User: The target is the C-terminal domain-containing protein of the 3-hydroxyacyl-CoA dehydrogenase type from Candidatus Lokiarchaeota archaeon, possibly just one domain: MKHEGKAGLSSQEIYYAIQLNEGCRLLEEGIVTSYKTIDDTMLAGMDLPGPFGPGKRSYEKWSKLLEELSAKSGIKYFQPCELMKSGEFVKMR

The starting minibinder is: MARFSVEELRRKAEKFVKRILAENPGEDDEEQRPKRKRLFILFALGAFFSSDDGPSREDILEVVQEIDRVYEAADPSEDAAEEAFLRFYRSRRR

Predicted starting complex, target first:
Amino acid sequence: MKHEGKAGLSSQEIYYAIQLNEGCRLLEEGIVTSYKTIDDTMLAGMDLPGPFGPGKRSYEKWSKLLEELSAKSGIKYFQPCELMKSGEFVKMR
Amino acid sequence: MARFSVEELRRKAEKFVKRILAENPGEDDEEQRPKRKRLFILFALGAFFSSDDGPSREDILEVVQEIDRVYEAADPSEDAAEEAFLRFYRSRRR
């Protein structure tokens, strides 16, 4: 059964939220040290913007979205990491 | 429909991973192995989400559930994780 999901959030915002969370996990774990490296390399490889450009403005909204999705689905991967929730990734340019 | 064929996705993912890891020179293969899995997943999410039609909410839940399963799998092999995700990606390419 599909649940009427999040008021006002598009599927595209869900995509970016998931990507930002994974990118932030990579930063937390030291796999990459710069979010610009992620976004620039995705653009070069796929001609698509990465999640961090829009994520700098939307991480609070997207973190709340992911917390709701995690709680409703029980899927742990949705849970936003601490770096995403705090917004501290913006310092890791 | 998916933006890239499975072969194109694999090729582009390898380039993405190699480019990112080149910024950490001096790491041996054992240090890079778990990183390749994580970087592949990030790239693959981008490719899956950028399909022409965009995934439905059901598709999003299924992809995320598969990633969750891959992360919890006892098999640490990058190849096994890639094969599982690419099988899922191929099934959604229509």

How does it sit?

Reply: Three binder helices make most contacts. The first lies against target Thr37, Thr41 and Met42. The second runs from target Ile31 to Tyr15, with binder Arg38 forming salt bridges to target Glu22 and Glu29. The third covers target Ile75, Tyr77 and Phe78. All structures and binding changes here are computed, not measured.

User: What does Asp53Pro do?

Reply: Computed binding goes up, and this variant becomes the reference. Neither side chain at this binder loop position keeps contact with the target, so contacts don't explain the gain. Proline may stiffen the loop.

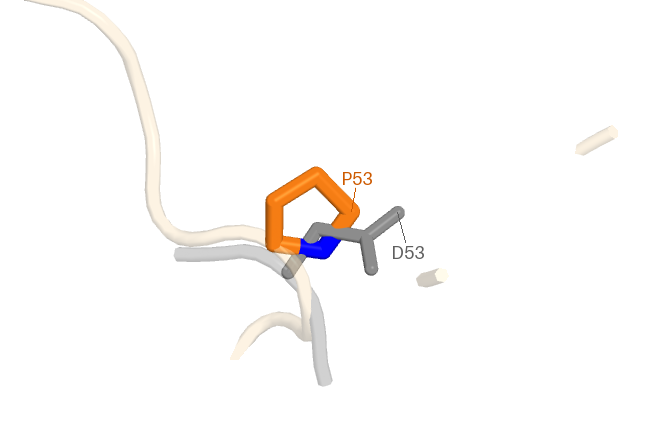
Asp53Pro has no target residue close enough to draw; close-ups show old side chains in gray, new ones in orange and target residues in blue. These views use one predicted model apiece and draw its polar contacts as dashes; the discussion ignores those that don't recur across predictions.

User: And Lys12Arg + Phe16Met?

Reply: Predicted binding holds level, so the reference stays. In the first helix, Arg12 hydrogen-bonds to the target's Gly45 backbone, which lysine only grazed. Met16 keeps target Thr41 and Met42 and adds Gly45 and Met46. Neighboring contacts shift too, without net benefit.

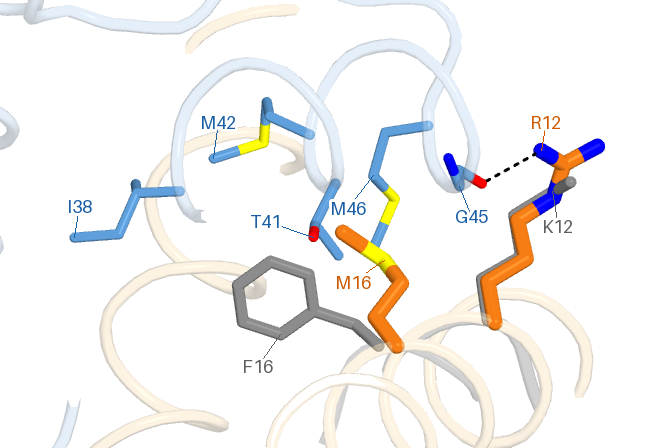
Lys12Arg + Phe16Met, with target Thr41, Met42, Gly45 and Met46.

User: What about Arg38Leu + Phe49Ile?

Reply: Computed binding drops sharply, and no reliable bound arrangement emerges. Leucine cannot form arginine's salt bridges, and isoleucine lacks the ring that lay against target Tyr15, Ile18 and Gln19. Either second-helix replacement could be responsible.

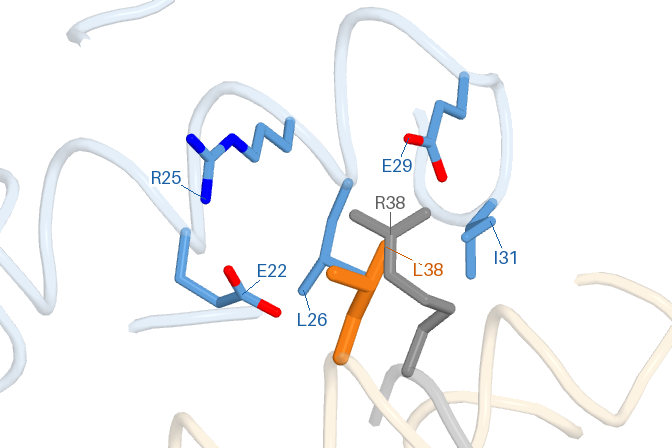
Arg38Leu, with target Glu22, Leu26, Glu29 and Ile31.

User: How does Pro55Glu fare?

Reply: It is far inferior by the score. This loop position keeps its backbone hydrogen bond to target Tyr15 but stops packing against it. Proline's ring probably supplies both a nonpolar surface and a fixed loop shape.

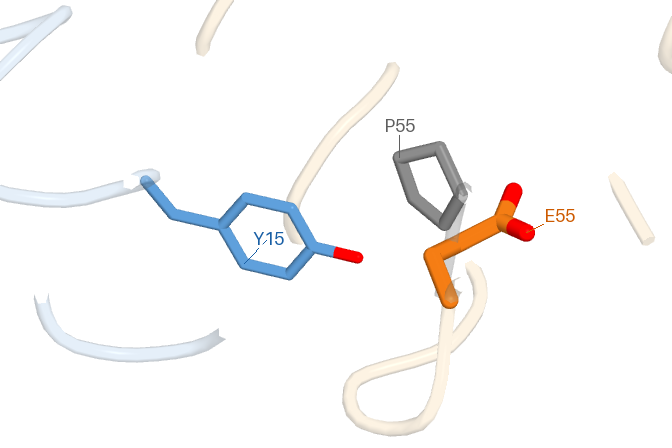
Pro55Glu, with target Tyr15.

User: And Leu42Ala + Leu61Val?

Reply: The pair is expected to reduce affinity. In the reference, second-helix Leu42 rests against target Gln19, Glu22 and Leu26; alanine hardly reaches the last two. Third-helix Val61 still meets target Phe78. Lost bulk at 42 is the likelier cause, though it isn't isolated.

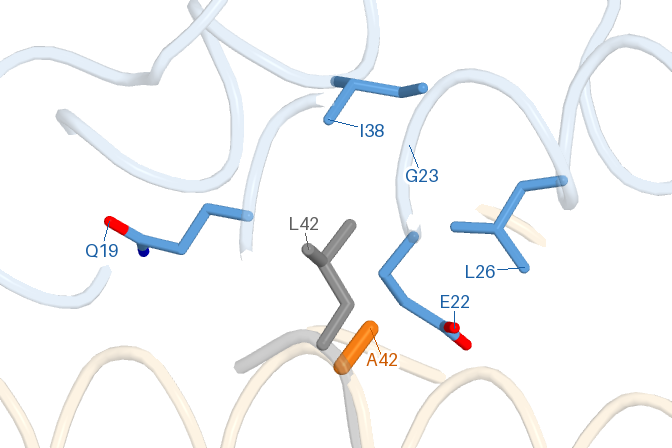
Leu42Ala, with target Gln19, Glu22 and Leu26.

User: What happens with Phe49Gln?

Reply: Computed binding goes down. Glutamine stays against target Tyr15 and hydrogen-bonds to Tyr16 and Gln19, but leaves Ile18. Binder Pro55 also loses its hydrogen bond. The polar contacts apparently cannot replace the ring's nonpolar packing.

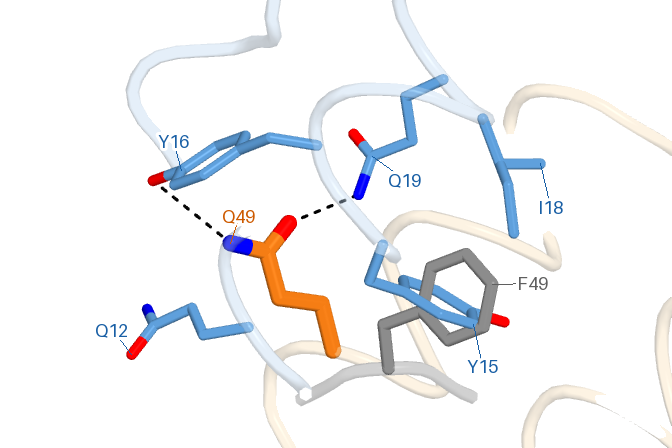
Phe49Gln, with target Tyr15, Tyr16, Ile18 and Gln19.

User: And Phe43Glu + Ile67Val?

Reply: This variant is expected to reduce affinity greatly. Second-helix position 43 still touches target Met46, and third-helix position 67 still touches target Tyr77, so contacts don't explain it. A charge beside methionine may be costly, but the smaller valine could contribute.

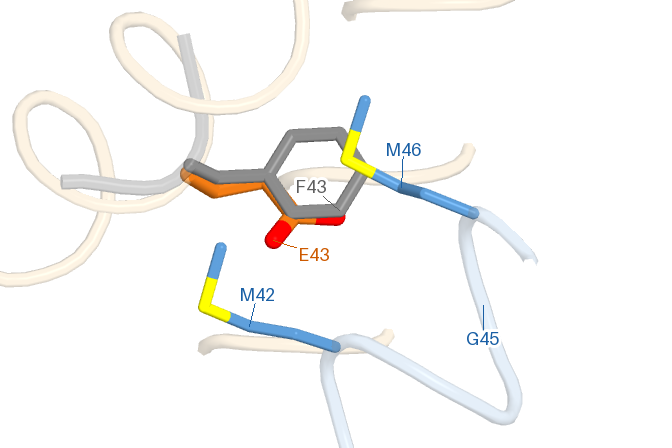
Phe43Glu, with target Met42, Gly45 and Met46.

User: What of Arg3Glu + Phe49Trp?

Reply: It is inferior by the score. Near the binder's N-terminus, Glu3 loses the hydrogen bond that the reference's arginine makes to the target's Met46 backbone. Trp49 keeps target Tyr15 but trades Ile18 and Gln19 for Gln12 and Tyr16, perhaps because it is too large. Both may matter.

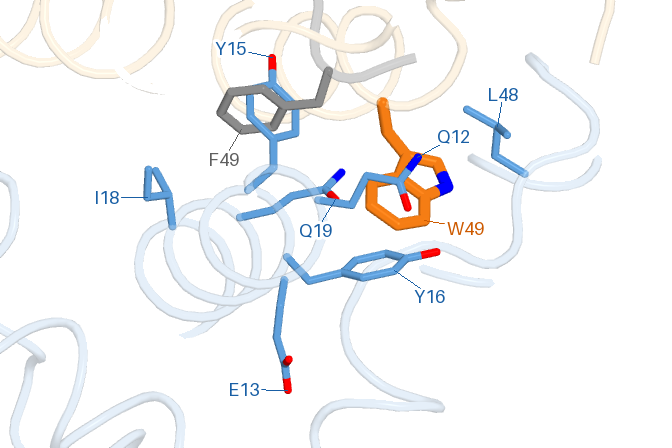
Phe49Trp, with target Gln12, Tyr15, Tyr16, Ile18 and Gln19.

User: And Phe16His?

Reply: Computed binding is essentially unchanged. Histidine keeps target Thr41, gives up Met42 and hydrogen-bonds to the Gly45 backbone. This position seems to accept some polarity.

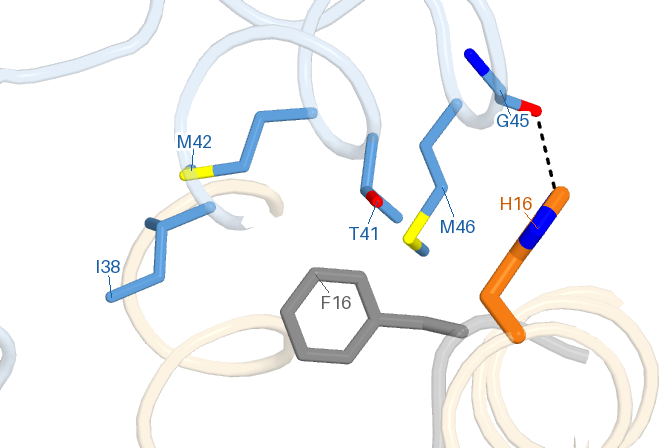
Phe16His, with target Thr41, Met42 and Gly45.

User: How about Phe49Gln + Ser50Val?

Reply: Predicted binding falls. Val50, in the second helix, sits against target Leu48, which serine only brushed. Gln49 hydrogen-bonds to target Gln19 but again misses Ile18. Valine does not rescue the glutamine variant.

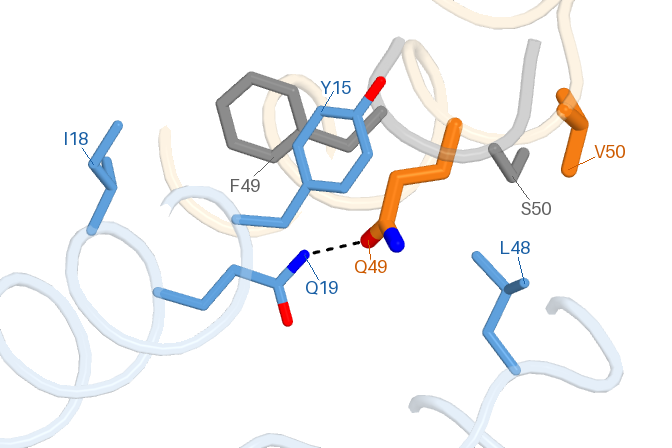
Phe49Gln + Ser50Val, with target Tyr15, Ile18, Gln19 and Leu48.

User: What does Leu61Glu do?

Reply: It scores about even with the reference. Glutamate keeps target Phe78 and adds Ile75. The position may be exposed enough for the charge to stay in water.

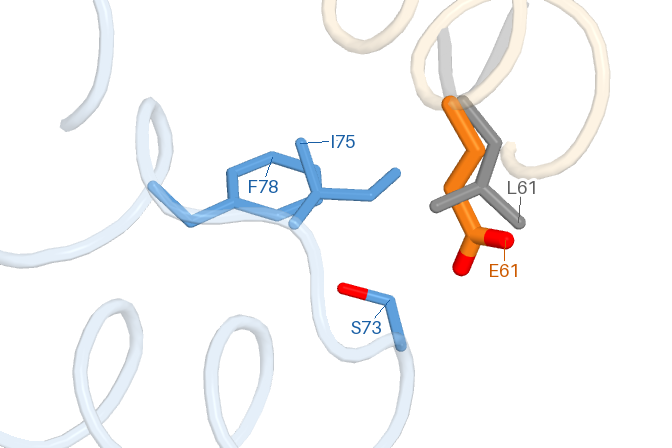
Leu61Glu, with target Ile75 and Phe78.

User: And Phe49Tyr + Val64Thr?

Reply: Computed binding goes down. Tyr49 retains target Tyr15 but loses Ile18 and Gln19, while third-helix Thr64 keeps valine's partners, target Tyr77 and Phe78. Each replacement adds a hydroxyl to a nonpolar contact, and either could be unfavorable.

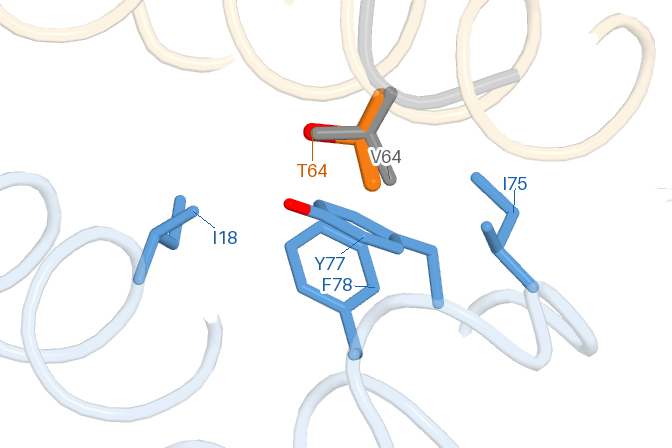
Val64Thr, with target Tyr77 and Phe78.

User: What about Arg57Phe?

Reply: Expected affinity stays much the same. This third-helix arginine has no lasting target contact. Phenylalanine reaches target Leu9, while binder Ile20 loses target Thr37. The new contact may be too peripheral to matter.

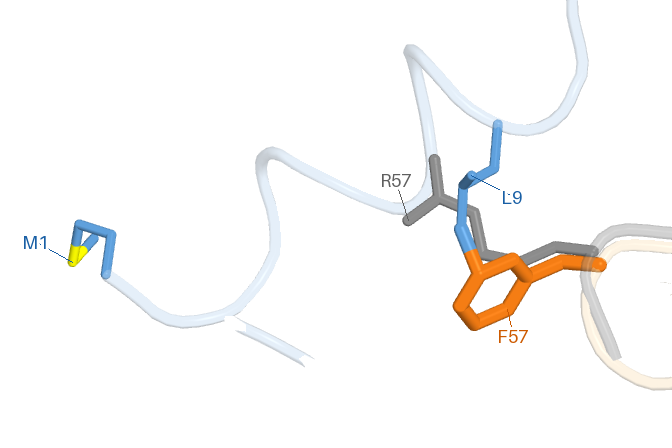
Arg57Phe, with target Met1 and Leu9.

User: And Leu61Asp?

Reply: Again, computed binding holds steady. Aspartate touches target Ile75 instead of Phe78. As with glutamate, this suggests that position 61 does not need a hydrophobic side chain.

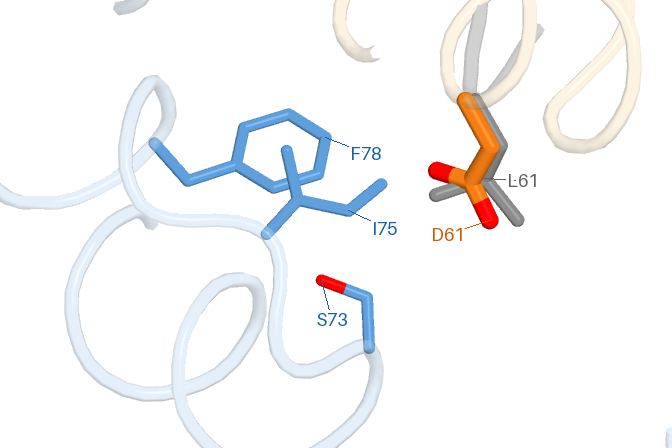
Leu61Asp, with target Ile75 and Phe78.

User: How does Val64Ala + Asp68Gln fare?

Reply: It is superior by the score and becomes the reference, retaining Pro53. Ala64 still contacts target Tyr77 and Phe78. Along the same helix, Gln68 gives up aspartate's packing on target Ile75 and Tyr77, but hydrogen-bonds to the backbone of Lys76 as well as Tyr77. The longer, neutral amide may suit that backbone, or alanine may let the helix settle closer; their effects aren't separated.

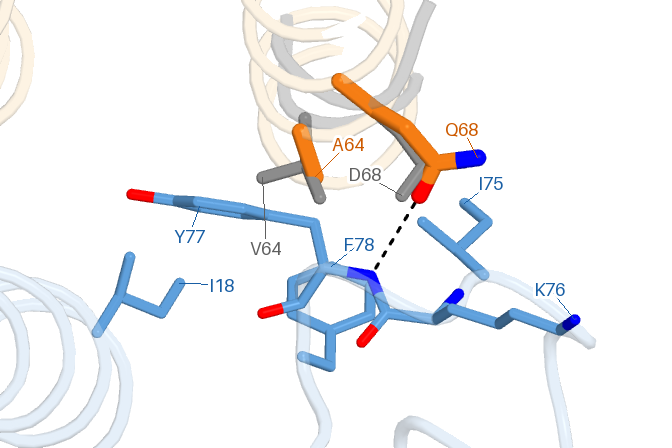
Val64Ala + Asp68Gln, with target Ile75, Lys76, Tyr77 and Phe78.

User: And Ala64Asp?

Reply: Computed binding goes down steeply. Aspartate lies against target Ile75, Tyr77 and Phe78, probably burying a charge among nonpolar groups. Farther away, binder Phe49 loses target Gln19, and Pro55 loses its hydrogen bond to target Tyr15.

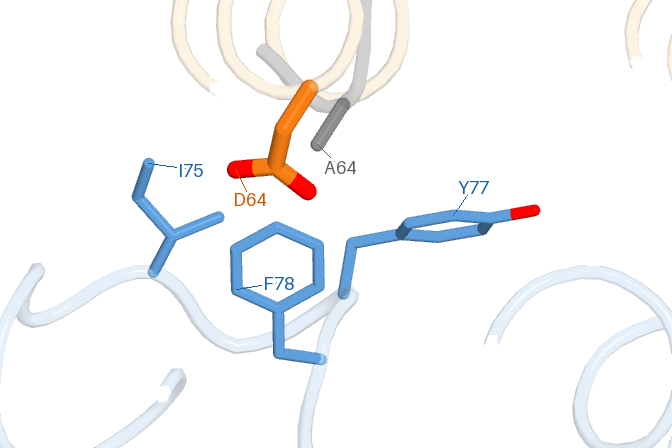
Ala64Asp, with target Ile75, Tyr77 and Phe78.

User: Which design is best overall?

Reply: The one carrying Asp53Pro + Val64Ala + Asp68Gln. It has a confidently modelled interface and is expected to enhance affinity greatly over the start.

Its sequence is: MARFSVEELRRKAEKFVKRILAENPGEDDEEQRPKRKRLFILFALGAFFSSDPGPSREDILEVAQEIQRVYEAADPSEDAAEEAFLRFYRSRRR

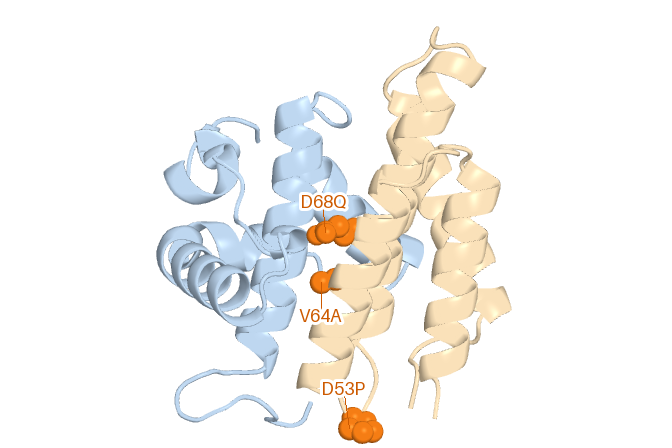
The final complex, with the target pale blue, the binder pale orange and side chains that differ from the start as orange spheres.

User: What does this target want from a binder?

Reply: The predictions favor phenylalanine at binder position 49, against target Tyr15, Ile18 and Gln19, and prolines at loop positions 53 and 55. They also favor a small nonpolar residue at 64, against target Tyr77 and Phe78, together with Gln68 bonding to the target backbone.

Paired replacements give less direct support for keeping Arg38 beside target Glu22 and Glu29, Leu42 against target Leu26, and Phe43 against target Met46. Binder positions 16, 57 and 61 appear tolerant.

The predictions argue against acidic residues at 55 and 64, possibly also 43, and against polar or larger substitutes at 49, even when they add hydrogen bonds.